The target is a PIN domain protein from Bacteroidota. Its site is a largely nonpolar surface formed by helices and the neighbouring loops.

Target sequence: MSGAIEKFDNKAVYLDTAPLIYYLEENASHINYLDQLFKKNEVGEFIFYTSVVTIAEVLTLPIRQGNLALADQYQYFLSETETLKLIPVNITIARLAADLRAKYGIRMPDAIYLATALEIKADWFLTNDIALKKIKELNVITLAHG

The starting design is a 66-residue minibinder: EKYKTIKSAEEFLAFVKKLDEGGGDLTDFAIALARFVAVNSDPSDKAKILKGLSKEQKIIVIALFD

A model of the two together, with the target as the first chain:
């Protein structure tokens, strides 16, 4: 039974960078779960949200490697998947991020991502970083079904 | 080329100025930033570009270089 995936039905799910990269790269440990999850998202059963900062993180490696076809493929996926929303940063998000850093001692990228999820009122924050489950303001879920 | 690396801070800032003048959004900025960061990771490179950017663009740079 895959009850964890059904929890996302009709929900706003913030997608952290690591699960996105694992899906794009077809990571052997996670691809079976992520393929099922993205299939549900692509048919509109729930909406993914992520940050414009994640675009820069995802594209940096293929560009550095000179793999421009791969960079174009990733950018196309990010810009053309209607059920994946890219959220710009603003001063409100930056201030929320600063508050989270002060409270939890987390790194700035994670703080920006968590603040973005709070601003859009995400139902779930999907990550592979178990340490982020300490964040009490959000429902953090990990790929390990934790 | 669309994803060709941007090797200098001066070239990056000139490109960003053209994006801003053409109505480019923060998604366009993030793509350009990846082209710069791919070959420029030094703190001195960060300092060179921050002075030329909007507040929202600065937030993205600070998050990425952290």
């Amino acid at each position: 039974m895959s009850g964890a995936i059904e929890k996302f039905d009709n929900k706003a799910v913030y997608l952290d960078t690591a699960p996105l990269i694992y899906y794009l790269e077809e990571n052997a440990s996670h691809i079976n779960y992520l393929d099922q999850l993205f299939k549900k998202n692509e048919v509109g059963e729930f909406i993914f949200y992520t940050s414009v900062v994640t675009i820069a993180e995802v594209l940096t490696l293929p560009i550095r490697q000179g793999n421009l076809a791969l960079a174009d493929q990733y950018q196309y996926f990010l810009s053309e998947t209607e059920t994946l929303k890219l959220i710009p940063v603003n001063i409100t998000i930056a201030r929320l991020a600063a508050d989270l850093r002060a409270k939890y001692g987390i790194r700035m990228p994670d703080a920006i991502y968590l603040a973005t999820a709070l601003e859009i009122k995400a139902d779930w924050f999907l990550t592979n970083d178990i340490a982020l489950k300490k964040i009490k303001e959000l429902n953090v879920i990990t790929l390990a079904h934790g | 080329e669309k994803y060709k690396t941007i090797k200098s801070a001066e070239e990056f800032l000139a490109f960003v100025k053209k994006l801003d003048e053409g109505g480019g959004d923060l998604t366009d900025f993030a793509i350009a930033l990846a082209r710069f960061v791919a070959v420029n990771s030094d703190p001195s490179d960060k300092a060179k570009i921050l002075k030329g950017l909007s507040k929202e663009q600065k937030i993205i740079v600070i998050a990425l270089f952290d």

The binder meets the site with its N-terminal loop, helix 2, helix 4 and its last residue. All structures and binding changes here are computed predictions, not observations. Each step mutates the parent, the best design so far. Residues belong to the binder unless marked as the target's.

Step 1 makes K55P and Q57R in helix 4, and the pair is expected to hurt. K55 lies against target I91, which proline only grazes, while position 57 has no lasting contact in either form. D66 gains a salt bridge to target R101, but K2 loses one to target D72 and I60 leaves target V52. Proline may also strain the helix. The parent stays.

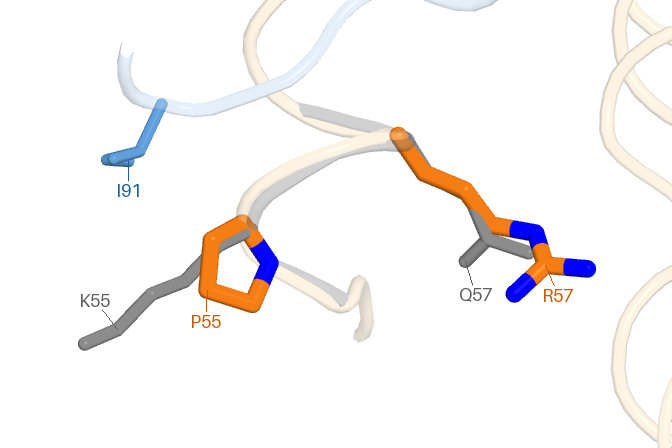
K55P and Q57R near target I91, with old side chains gray, new ones orange and target residues blue. In every panel, a dashed line is a polar contact in that particular model; the discussion ignores those that don't recur across predictions.

Step 2 combines L26V and A30I in helix 2. This variant is expected to be a much weaker binder, and it cannot be placed reliably on the target. In the parent, L26 rests on target P88 and A30 on target I55. Two β-branched residues may suit the helix poorly, or isoleucine may overfill the alanine's space.

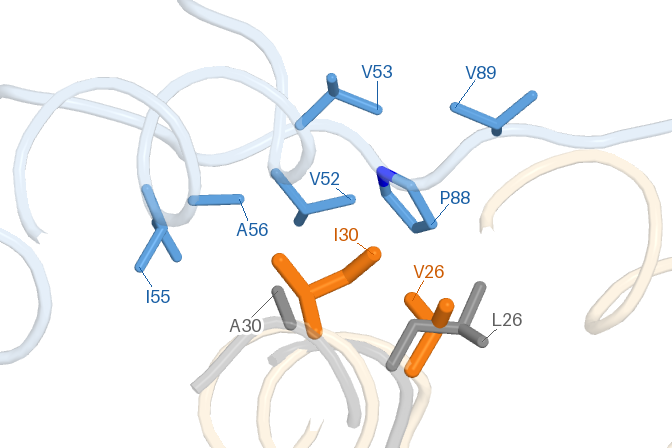
A30I and L26V with target V52, I55, P88 and V89.

In step 3, E1H, L26T and A38R are expected to hurt badly, and the binding mode becomes uncertain. E1 only brushes target L68, so the other two mutations are likelier causes. Threonine shortens the side chain facing target P88. A38 nestles against target I63 and R64, hydrogen bonding to the latter through its backbone, and arginine would bring bulk and like charge there.

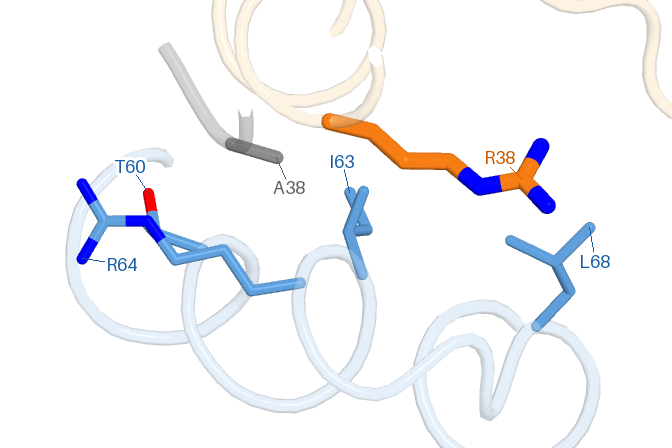
A38R with target T60, I63, R64 and L68.

Step 4 pairs T5P with T27A and is expected to help. In the N-terminal loop, proline turns a glancing contact with target I63 into real packing and may stiffen the chain. In helix 2, alanine trades threonine's contact with target I55 for light touches on target V52 and I55, but it favors a helix more. Either could account for the gain, and both enter the new parent.

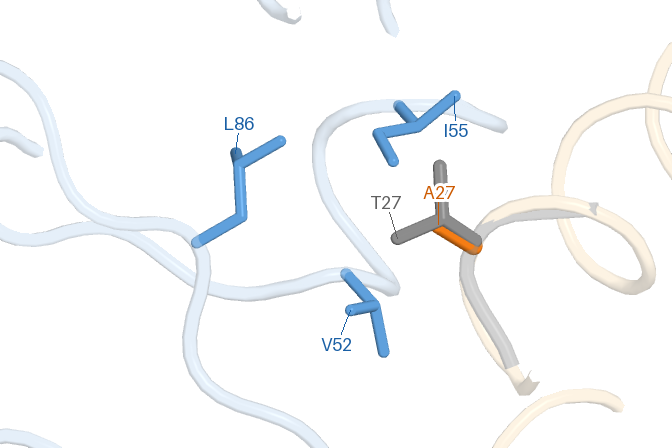
T27A with target V52, I55 and L86.

Step 5 brings L26V, A63S and D66K, giving what is expected to be a far weaker binder. In this parent, D66 forms a salt bridge with target R101, hydrogen bonds with target R107 and M108, and lies against target M108 and P109. Lysine keeps only a faint contact with target R107, so charge reversal is a plausible cause. Meanwhile, position 26 moves from target P88 to V52, S63 adds target I112 to its V53 contact, and K55 loses target I91.

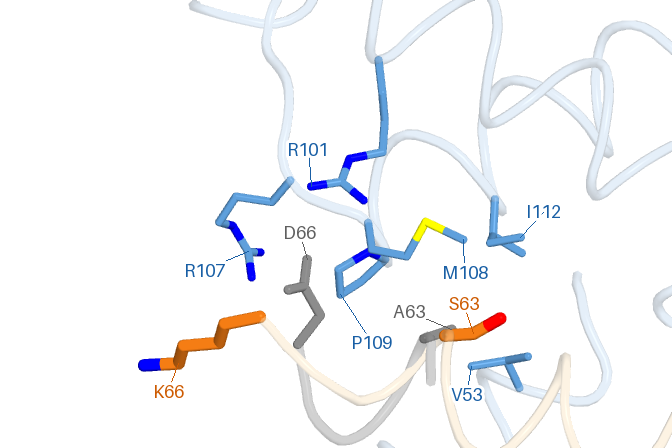
A63S and D66K with target V53, R101, R107, M108 and I112.

For step 6, the mutations are A30L, E56A and I60Y, and they are expected to hurt greatly. Y60 keeps isoleucine's contacts with target V52, V53 and V89 and adds a hydrogen bond to the target V89 backbone. However, A56 gives up target V89, and position 30 switches from target I55 to V52. Although L26 and L64 gain contacts, I31 and A34 lose target L59 and K55 loses target I91, suggesting that the extra bulk unseats the helices.

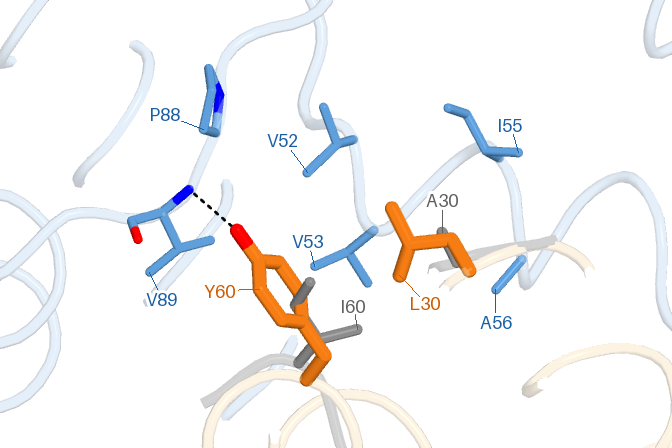
I60Y and A30L with target V52, V53, I55 and V89.

Step 7 tests E56I, I59L and D66R. A much weaker binder is expected, with no dependable placement. In the parent, E56 touches target V89, and I59 fits among target V89, N90, I91 and A94, where leucine's different branching may matter. As in step 5, a positive residue replaces the aspartate near the target's arginines.

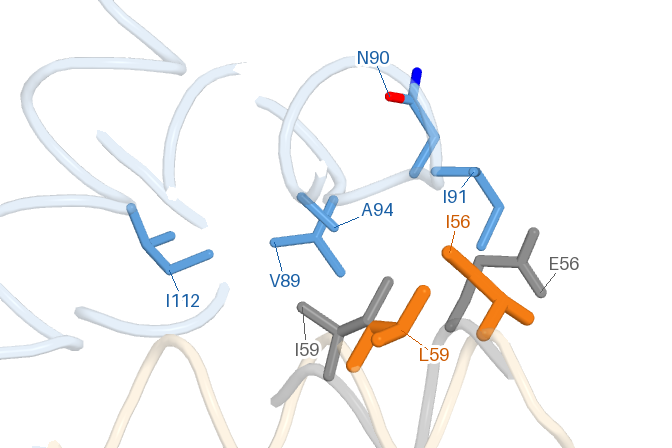
I59L and E56I, laid onto the parent's pose, with target V89, N90, I91 and A94.

With A27V, A34N and L64Y, step 8 is expected to hurt severely, and no trustworthy complex emerges. The parent's A27 skims target V52 and I55, A34 sits against target A56 and L59, and L64 covers target A56 and E57. All three replacements are larger, and asparagine puts a polar group against nonpolar surface, so crowding and the cost of shedding water are both possible.

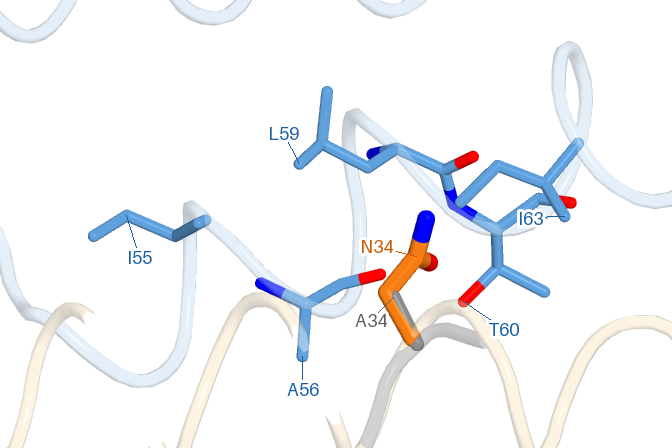
A34N, laid onto the parent's pose, with target A56, L59 and T60.

Step 9 changes helix 4 with E56V and I59W, and is expected to give a considerably weaker binder. V56 hardly reaches target V89. Tryptophan retains target I91 and A94 but loses target V89 and N90, and I60 slips off target V52. The large ring seems to fit this patch less well than isoleucine.

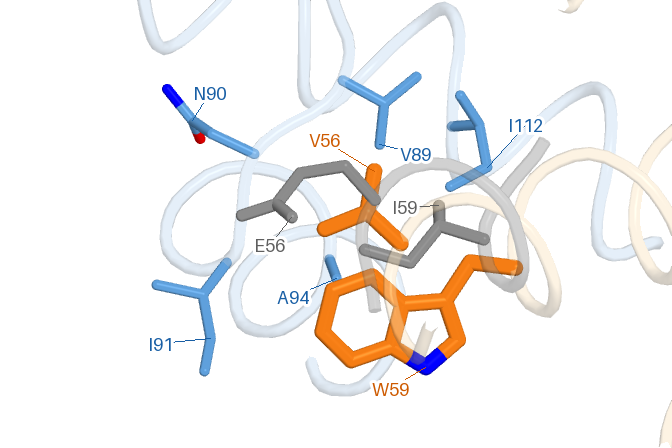
I59W and E56V with target V89, N90, I91 and A94.

In step 10, Y3L, K4F and A34M are expected to hurt a great deal, leaving the binder's position unresolved. Y3 spreads across target I63, L68, A71, D72 and Q75 and hydrogen bonds to target D72, which a leucine side chain cannot do. K4 merely grazes target L68. Methionine, like asparagine before it, may be too large for position 34.

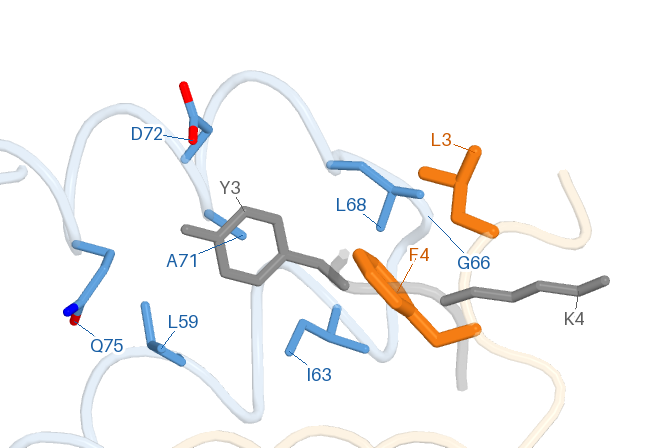
Y3L and K4F, laid onto the parent's pose, with target I63, L68, D72 and Q75.

Step 11 introduces L26M and R35L in helix 2, and the result is expected to be a much weaker binder. Locally both gain contact: M26 reaches target V52 and V89 as well as P88, and L35 settles against target I63, which arginine only brushed. Elsewhere, P5 loses target I63, I60 loses target V52 and A63 loses target V53. The new contacts may displace old ones, though this does not clearly explain so large a drop.

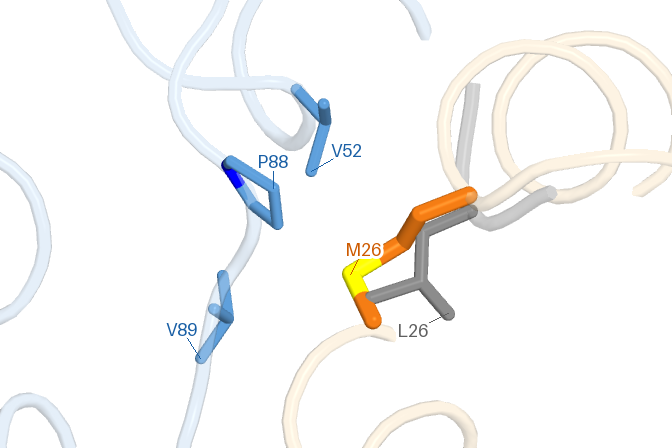
L26M with target V52, P88 and V89.

The mutations of step 12, P5A and I31E, are expected to hurt. Alanine has little of proline's contact with target I63. I31 lies against target L59 and Q75, whereas glutamate keeps only target L59 and sets a charge beside that nonpolar side chain. Both losses may contribute, and the step 4 design remains the parent.

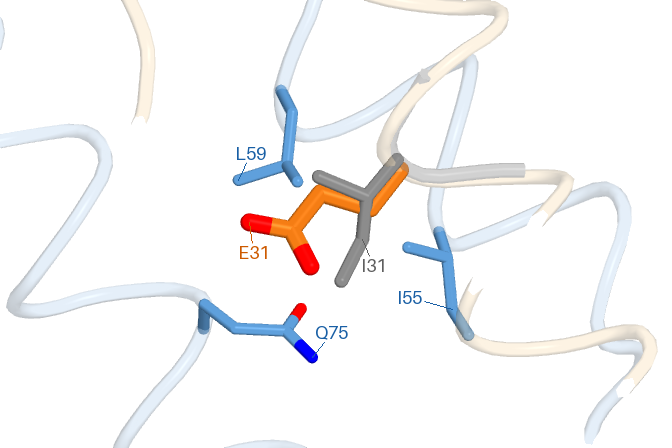
I31E with target I55, L59 and Q75.

Step 13 makes E1Q, L26Q and L64I, and this variant is expected to be a stronger binder. Glutamine at 26 extends leucine's contact with target P88 to target V52 and V89, and hydrogen bonds to the target V89 backbone. Methionine reached the same residues without that bond, so the amide may matter, although neither was tested alone. Position 64 shifts from target A56 and E57 to the wholly nonpolar pair V53 and A56, while position 1 stays unengaged. The gain comes even though I59, I60 and A63 lose target I91, V52 and V53, respectively. All three mutations carry into the new parent.

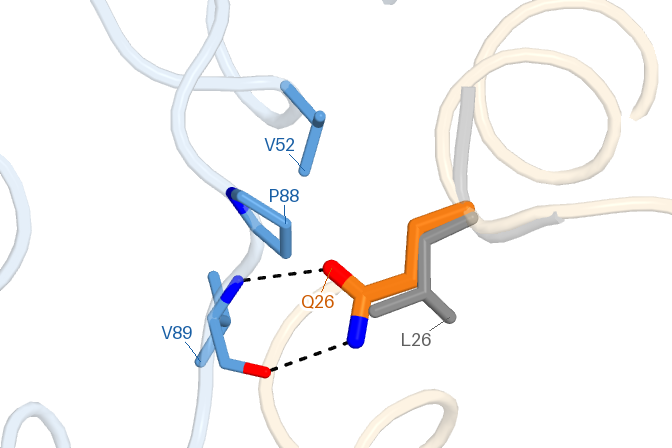
L26Q with target V52, P88 and V89.

Step 14 applies Q26V, A27V and I64F, which are expected to hurt markedly. V26 holds only target V52, losing the loop contacts and the hydrogen bond. V27 presses more closely on target I55, and F64 trades target V53 for E57. A63 gains target I112 and D66 bridges to target R101, but I31 loses target L59 and K55 loses target I91. Valine seems too short at 26, and the added bulk at 27 and 64 may disturb the fit.

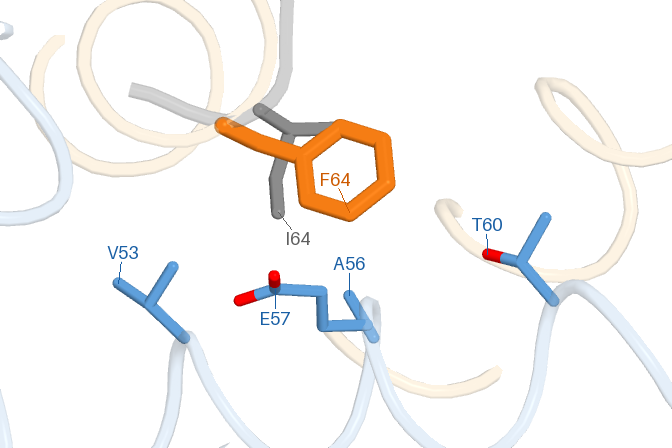
I64F with target V53, A56, E57 and T60.

After Y3L and I60K in step 15, a far weaker binder is expected. Leucine keeps target I63, A71 and D72, but loses target L68, Q75 and the hydrogen bond to target D72. Lysine exchanges target V89 for V52 and brings a charge among the target's valines, probably at a cost. The whole binder shifts, with K55 leaving target I91 and I59 leaving target V89.

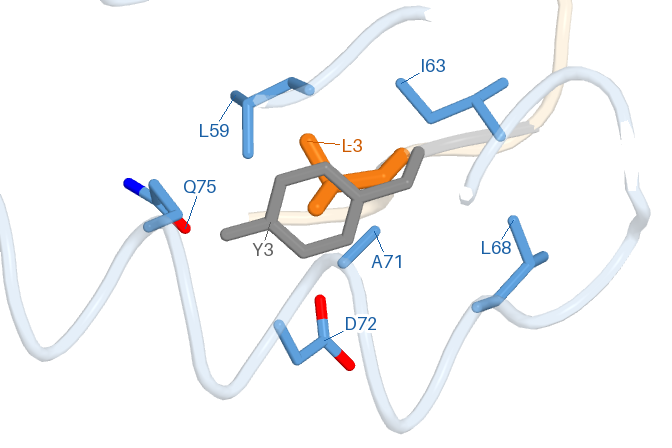
Y3L with target I63, L68, A71, D72 and Q75.

Step 16 combines A30I, R35V and A38Y in helix 2, and is expected to hurt heavily, with no credible docking arrangement. R35 has only a slight contact with target I63 to lose. A30 against target I55 and A38 against target I63 and R64 both become much larger, which again suggests that this helix has little room to spare.

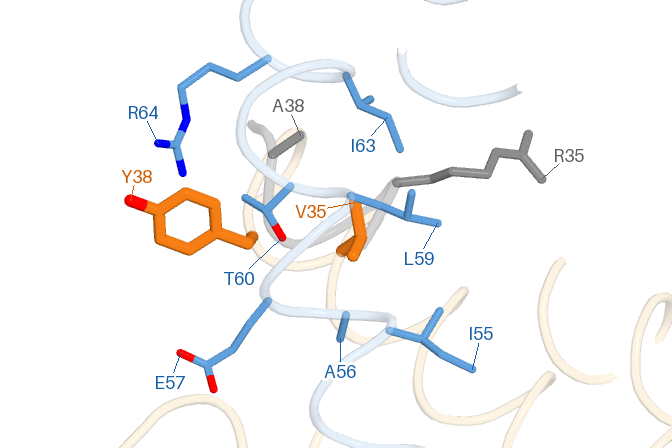
A38Y and R35V, laid onto the parent's pose, with target I55, I63 and R64.

The best design is the one from step 13, carrying E1Q, T5P, L26Q, T27A and L64I. Its interface is modelled with confidence, and it is expected to be a much stronger binder than the starting design.

Final sequence: QKYKPIKSAEEFLAFVKKLDEGGGDQADFAIALARFVAVNSDPSDKAKILKGLSKEQKIIVIAIFD

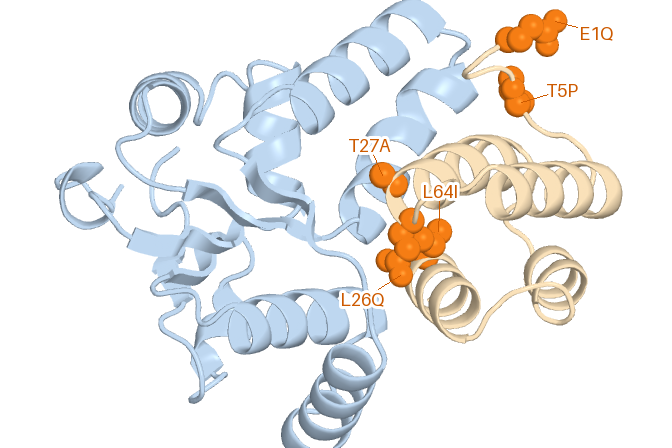
The final complex, with the target pale blue, the binder pale orange and side chains that differ from the start as orange spheres.

Since the mutations came in groups, each positional preference is an inference. Along helix 2, the predictions favor alanines at 27, 30, 34 and 38, facing the target's helical surface from V52 to R64, with a nonpolar I31 against target L59. At 26 they favor glutamine, which both reaches the target loop and hydrogen bonds to its V89 backbone.

On helix 4, they favor isoleucines at 59, 60 and 64 over target V53, A56, V89 and A94, with K55 beside target I91. At the ends, they favor Y3 bonded to target D72, P5 against target I63, and an acidic D66 near target R107, M108 and P109.

The predictions argue against enlarging the helix 2 alanines, short β-branched residues at 26, aromatic rings at 59, 60 or 64, charges at 31 or 60, and a positive residue at 66.